The target is a WYL domain-containing protein from Bacillaceae. Its binding site spreads across several β-strands and the loops and helical residues beside them, and its partner is an 89-residue helical minibinder.

Target sequence: MKGLLENSKELKSKIMIYYIDTNNEVTQRIISVVEIKREHVIAYCHYRKQVRSFKFENILSCVPVKRRVGA

Starting binder: MSARERFRRFIRENSDLFHFNEARLEEIARETSVATLRRVIRTLEGLRNAFEAGDVEFYVSEDQKRLYVGMLDAMIGLLRELLAEKLAQ

Here is the predicted structure of the unmutated complex.
Amino acid sequence: MKGLLENSKELKSKIMIYYIDTNNEVTQRIISVVEIKREHVIAYCHYRKQVRSFKFENILSCVPVKRRVGA
Amino acid sequence: MSARERFRRFIRENSDLFHFNEARLEEIARETSVATLRRVIRTLEGLRNAFEAGDVEFYVSEDQKRLYVGMLDAMIGLLRELLAEKLAQ
Repeated sequence: MKGLLENSKELKSKIMIYYIDTNNEVTQRIISVVEIKREHVIAYCHYRKQVRSFKFENILSCVPVKRRVGA
Repeated sequence: MSARERFRRFIRENSDLFHFNEARLEEIARETSVATLRRVIRTLEGLRNAFEAGDVEFYVSEDQKRLYVGMLDAMIGLLRELLAEKLAQ
């Protein structure tokens, strides 16, 4: 997980996460990584247009969003 | 092959493309009610179906769509197997 987040931060690429909150609600988020901490990531959430904190333990999965090339 | 084995095979074959938190998924299934687990599964199914139908707010290539749908299917399959185990208890 941290490797994908570090690559996303370095490349300034977007990453998709599936996140579970304290109410057991699962959401899909597209984020841009700002800073990687020991137990959470600080990232810009594109849908909310806000910087948010995401605990690693609650990221169910993450996958890079490939940039549009030639489109 | 069990859903758990299919899940782990999918992760192994695609480990450079994404991350799964299998331990957290197992914890969710173990520690929530049947009703809550069904809701989590239903939410993931809705997200998966949106990708398959192209009903998403960002561009997704066909290769990325297959990856995202495959990832969601693997997660849903694992949770459905854990739900079945929970119901058998």

All structures and binding effects described here are computed, not measured. At the outset, the binder's loop at residues 18–21 forms backbone hydrogen bonds with target Leu60 and Cys62, while its helices cover target Met16, Tyr18, Val26 and Val63. Each step modifies the current lead, and its substitutions are kept only if the variant ranks higher.

## Step 1: R39F/L47H

In binder helix 3, Arg39 forms a salt bridge with target Glu25 and a hydrogen bond to the Asn24 backbone, while Leu47 rests against target Tyr18 and Gln28. The double substitution is predicted to be neutral. Phe39 finds no lasting partner and His47 retains only Tyr18, losses that the ranking does not reflect.

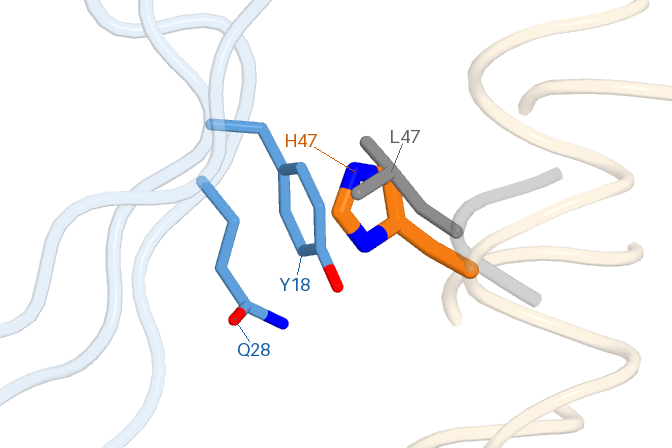
L47H beside target Tyr18 and Gln28, with the old side chain in gray, the new one in orange and target residues in blue. Each close-up shows one of several predicted models, with close polar atoms joined by dashes; the description keeps to bonds found in a majority of the models.

## Step 2: Y59P

Tyr59 lies in the binder loop before helix 4 and has no persistent target contact. The variant ranks higher and becomes the current lead. Pro59 has no such contact either, so the benefit may come from proline restricting the loop's flexibility.

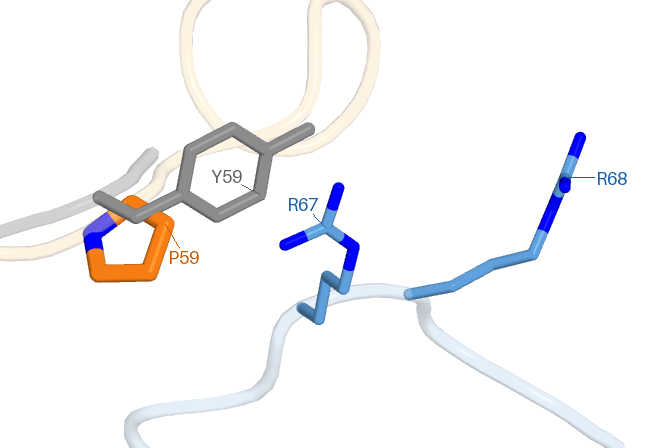
Y59P with target Arg67 and Arg68.

## Step 3: H19M/N21F

Binder His19 touches target Met1 and hydrogen-bonds with Ser61 and Cys62. In the same loop, Asn21 bonds to the backbone of target Glu57 and Leu60. The pair is predicted to destabilize the complex severely. Met19 preserves the Cys62 backbone bond, but Phe21 loses both hydrogen bonds and lies against target Met1 and Ile59. Losing Asn21 is the likelier cause, although neither substitution is tested alone.

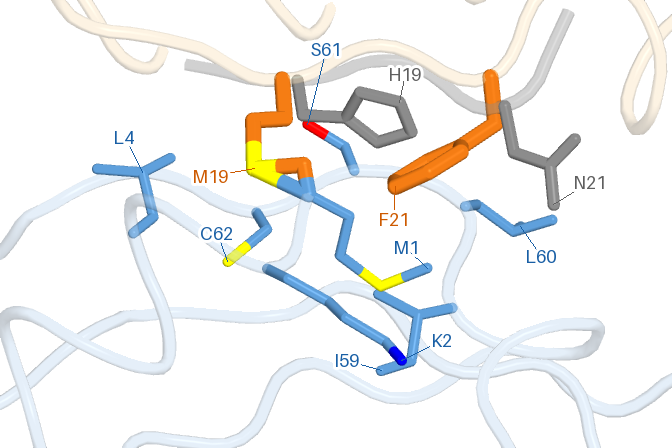
H19M/N21F among target residues including Met1, Ile59, Leu60 and Cys62.

## Step 4: L47Y/Q64E

Binder Leu47 contacts target Tyr18 and Gln28, and Gln64, in binder helix 4, hydrogen-bonds to the target Lys66 backbone. The combination is predicted to be beneficial, and both substitutions are kept. Tyr47 retains leucine's partners, reaches target Thr27 and bonds to the Gln28 backbone, while Glu64 maintains the Lys66 bond. The larger ring plausibly covers the strand better, but its contribution cannot be separated from that of Glu64.

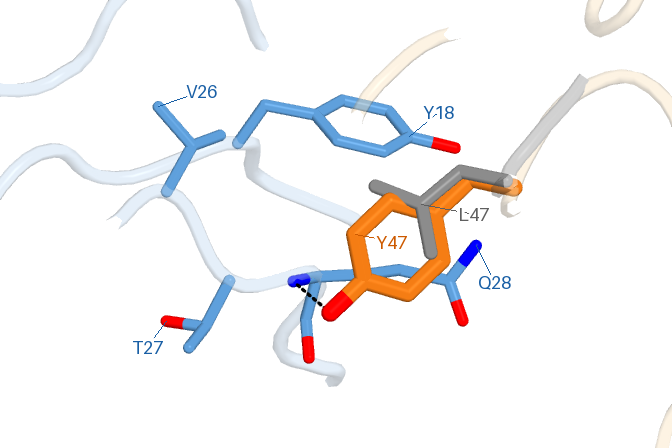
L47Y with target Tyr18, Val26, Thr27 and Gln28.

## Step 5: I11G

Ile11, in binder helix 1, makes no sustained contact with the target. Glycine here is expected to help and joins the current lead. It also lacks a target partner, but binder Asn21 gains a hydrogen bond to the target Ile59 backbone. A small adjustment of the loop following helix 1 may be responsible.

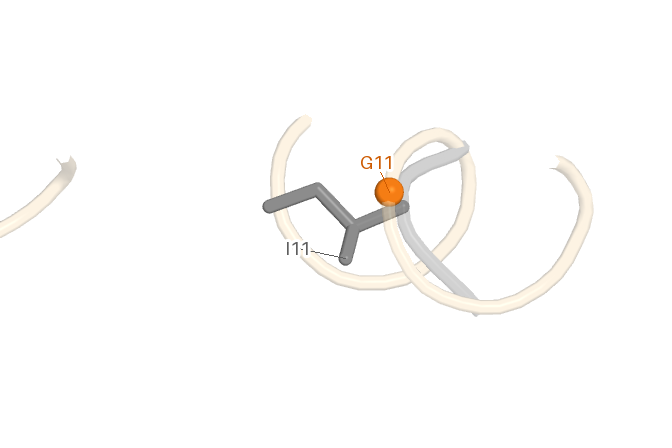
I11G, with no target residue near enough to be shown.

## Step 6: Y47F

Binder Tyr47 lies against target Tyr18, Thr27 and Gln28 and bonds to the Gln28 backbone. Removing its hydroxyl is predicted to be neutral, so tyrosine stays. Phe47 loses the hydrogen bond but keeps the packing and adds target Val26, suggesting that the ring matters more than the hydroxyl.

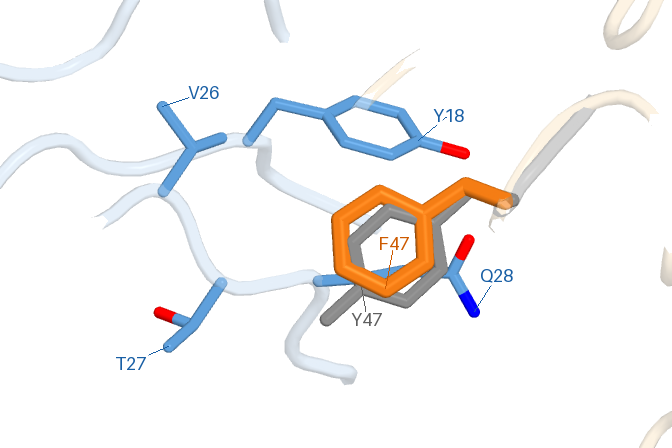
Y47F beside target Tyr18, Val26, Thr27 and Gln28.

## Step 7: R39P/E57D

Binder Arg39 pairs with target Glu25 and bonds to the backbone of Asn23 and Asn24. The binder's loop residue Glu57 only grazes the target's Tyr47. The variant ranks about level with the current lead. Pro39 gives up arginine's contacts and Asp57 remains marginal, so those polar interactions appear dispensable.

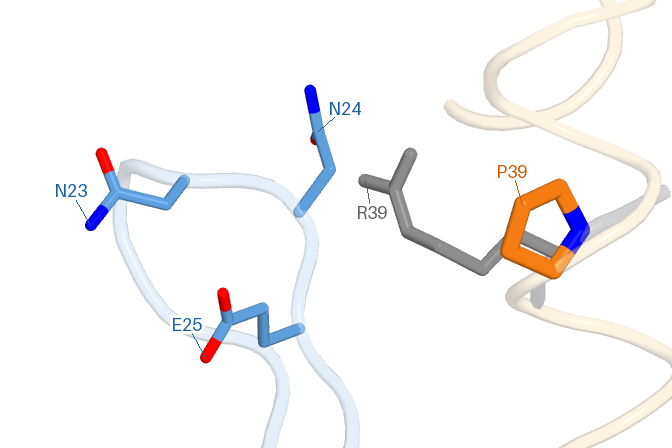
R39P with target Asn23, Asn24 and Glu25.

## Step 8: R39H

Binder Arg39, still engaging target Asn23, Asn24 and Glu25, is now replaced alone. Histidine is expected neither to help nor to hurt. It makes just a hydrogen bond to Glu25. The salt bridge may be worth little because water competes for the charged groups.

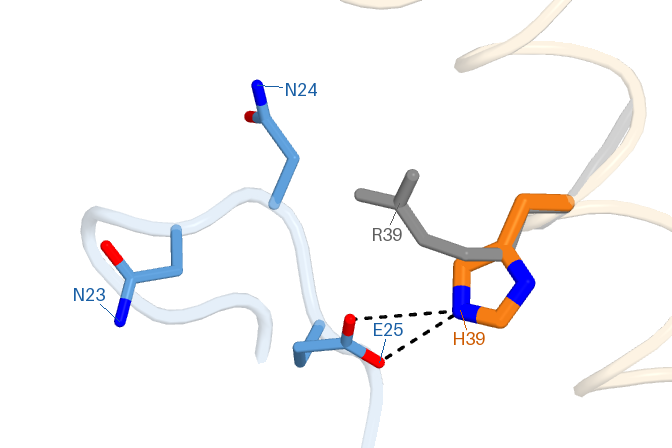
R39H near target Asn23, Asn24 and Glu25.

## Step 9: L72H

Leu72, in binder helix 4, sits against target Tyr18. The substitution is predicted to be deleterious. His72 still touches Tyr18 and adds a hydrogen bond to it, while several contacts shift elsewhere. That bond probably fails to repay the cost of placing a polar ring in a hydrophobic patch.

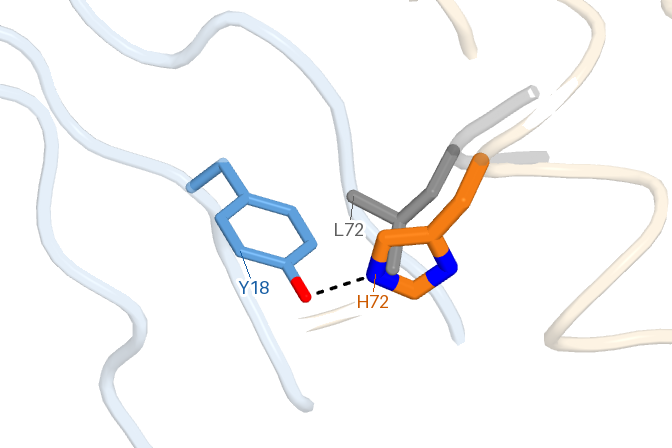
L72H beside target Tyr18.

## Step 10: H19Q/I28T

Binder His19 contacts target Met1 and Leu4 and pairs with the Cys62 backbone. Ile28, in binder helix 2, touches target Ile20 and Leu60. The ranking is essentially unchanged. Gln19 keeps histidine's contacts and bonds to the Met1 backbone, whereas Thr28 retains only Ile20. A smaller residue at 28 seems tolerable, at least in this pairing.

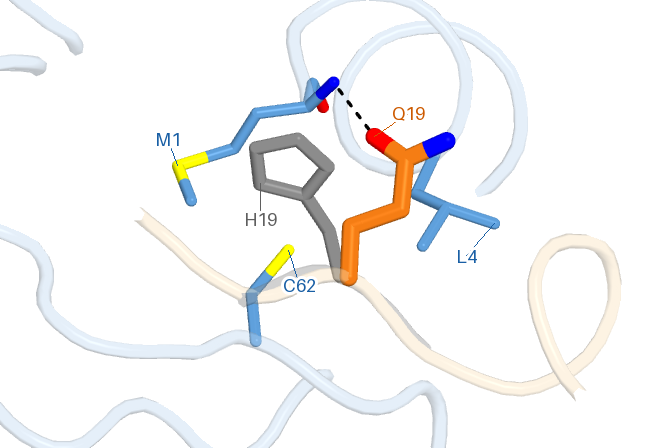
H19Q with target Met1, Leu4 and Cys62.

## Step 11: T32V

Thr32, between binder helices 2 and 3, only brushes target Asn24. Valine is predicted to be neutral. It is similar in size and equally peripheral, which probably explains the result.

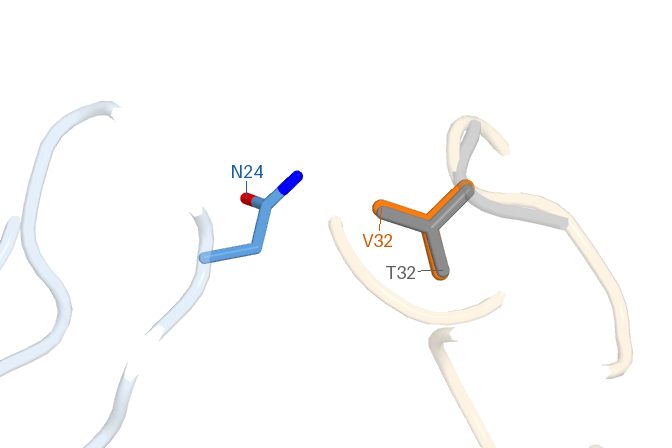
T32V near target Asn24.

## Step 12: M75K

Met75, in binder helix 4, rests on target Ser61. The lysine variant ranks far lower. Lys75 instead contacts target Leu60 and hydrogen-bonds to its backbone. A likely explanation is the cost of partly burying a charge beside the strand that pairs with the binder loop.

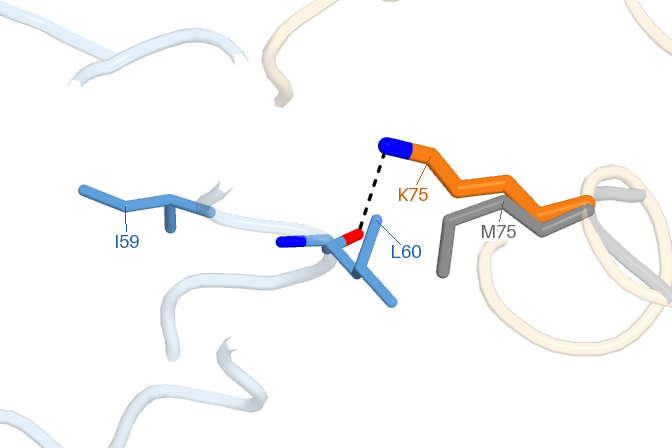
M75K with target Ile59 and Leu60, the previous binder superimposed on the new pose.

## Step 13: E64D/M71F

Binder Glu64 touches target Lys66, while Met71, also in helix 4, spans target Tyr18 and Val63. Together the substitutions are expected to hurt. Asp64 gains a salt bridge with Lys66, and Phe71 keeps Tyr18 but exchanges Val63 for target Ser61. A rigid ring may fit less well than flexible methionine, though either substitution could be responsible.

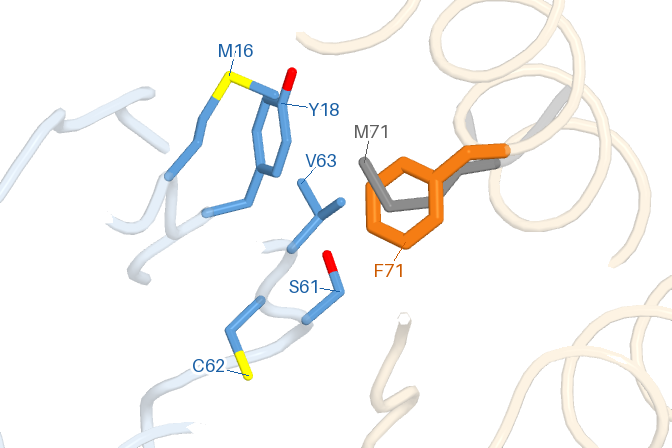
M71F among target Met16, Tyr18, Ser61, Cys62 and Val63.

## Step 14: R39S

Serine replaces the long binder Arg39 that reaches target Asn23, Asn24 and Glu25. The predicted effect is neutral. Ser39 holds no consistent contact, further evidence that this position contributes little.

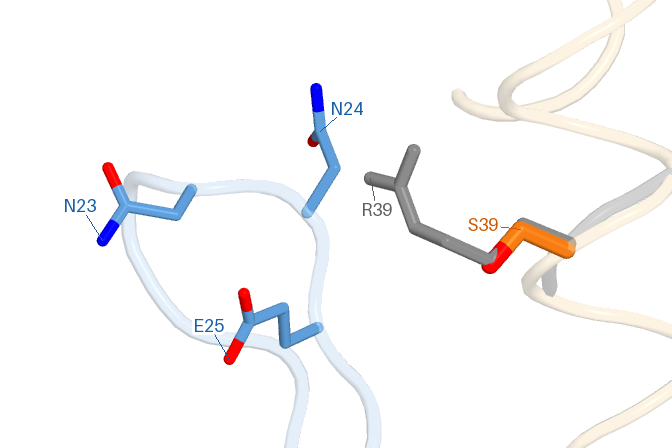
R39S with target Asn23, Asn24 and Glu25.

## Step 15: S61E

The binder's Ser61, in the loop before helix 4, scarcely reaches target Lys66. Glutamate leaves the ranking much the same. It only skims target Lys66 and Arg68, although binder Asp63 gains a salt bridge with Lys66. Charge pairing on this probably mobile target loop seems to add little.

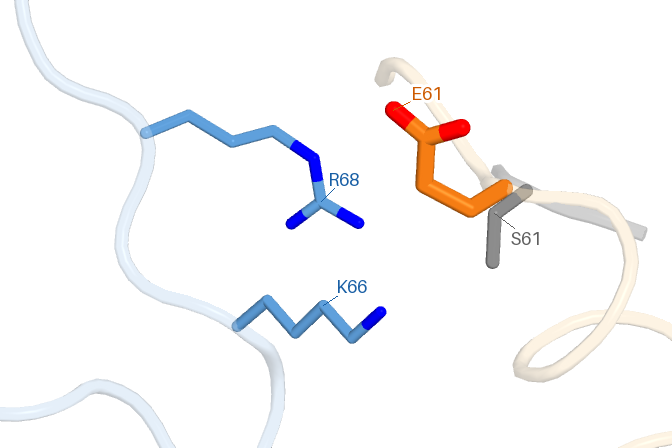
S61E near target Lys66 and Arg68.

## Step 16: L17K

Leu17, in binder helix 1, makes glancing contact with target Val63 and Pro64. Lysine is predicted neither to stabilize nor to destabilize the complex. Its contact is just as slight, and its charge can presumably remain in water.

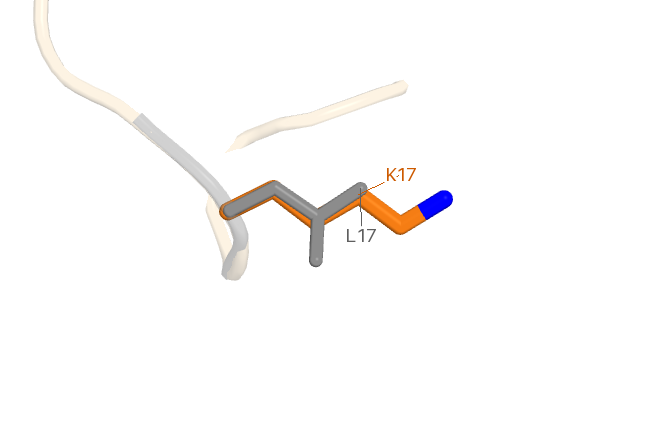
L17K, with no target residue close enough to appear.

## Step 17: H19Q

Binder His19, which touches target Met1 and Leu4 and pairs with Cys62, now changes alone. The substitution is predicted to be neutral. Gln19 keeps the Leu4 contact and Cys62 bond and hydrogen-bonds to the Met1 backbone. The Cys62 bond uses only main-chain atoms, which may explain the tolerance.

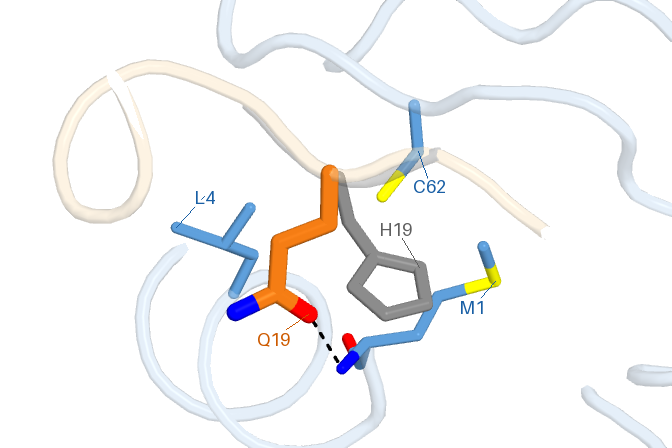
H19Q beside target Met1, Leu4 and Cys62.

## Step 18: S61Q

Binder Ser61, on the fringe of target Lys66, becomes glutamine. The variant ranks alongside the current lead. Gln61 rests against target Arg68, and binder Asp63 again pairs with Lys66. As with glutamate, the added interactions may be too exposed to matter.

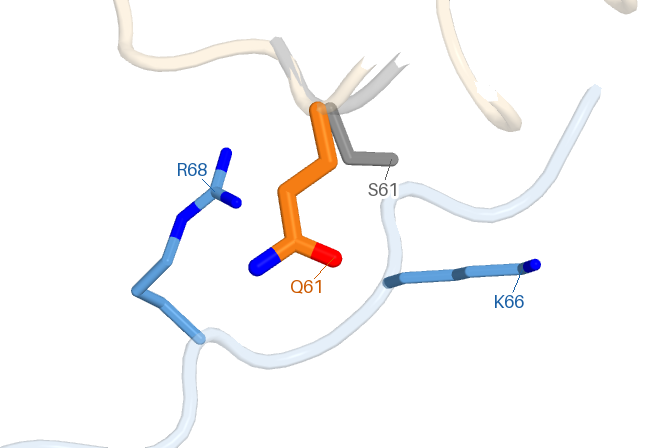
S61Q with target Lys66 and Arg68.

## The final design and what the target favors

The best design carries I11G/L47Y/Y59P/Q64E. It ranks far higher than the start, and its interface is predicted with confidence.

Final binder: MSARERFRRFGRENSDLFHFNEARLEEIARETSVATLRRVIRTLEGYRNAFEAGDVEFPVSEDEKRLYVGMLDAMIGLLRELLAEKLAQ

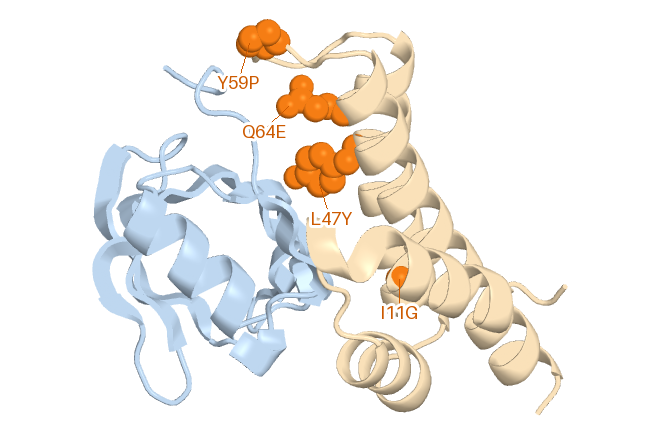
The final complex, with the target in pale blue, the binder in pale orange and side chains that differ from the start as orange spheres.

The predictions favor a binder that combines backbone pairing at target Leu60 and Cys62 with hydrophobic cover around target Tyr18 and Val63. In the binder's pairing loop, small, polar Asn21 appears worth preserving, while position 19 accepts histidine or glutamine. On the binder's helices, the favored side chains are tyrosine or phenylalanine at 47, leucine at 72 and methionine at 75 and probably 71. Gly11 and Pro59 are also favored, perhaps through their effects on backbone shape, whereas the separate value of Glu64 is unknown.

Binder positions 17, 32, 39 and 61 tolerate every substitution tried, and extra polar contacts at the rim bring no clear predicted gain. The changes to avoid are histidine at 72, lysine at 75 and, on the evidence of paired substitutions, phenylalanine at 21 or 71. Where the target meets nonpolar side chains, the predictions favor keeping that character over trading it for a hydrogen bond.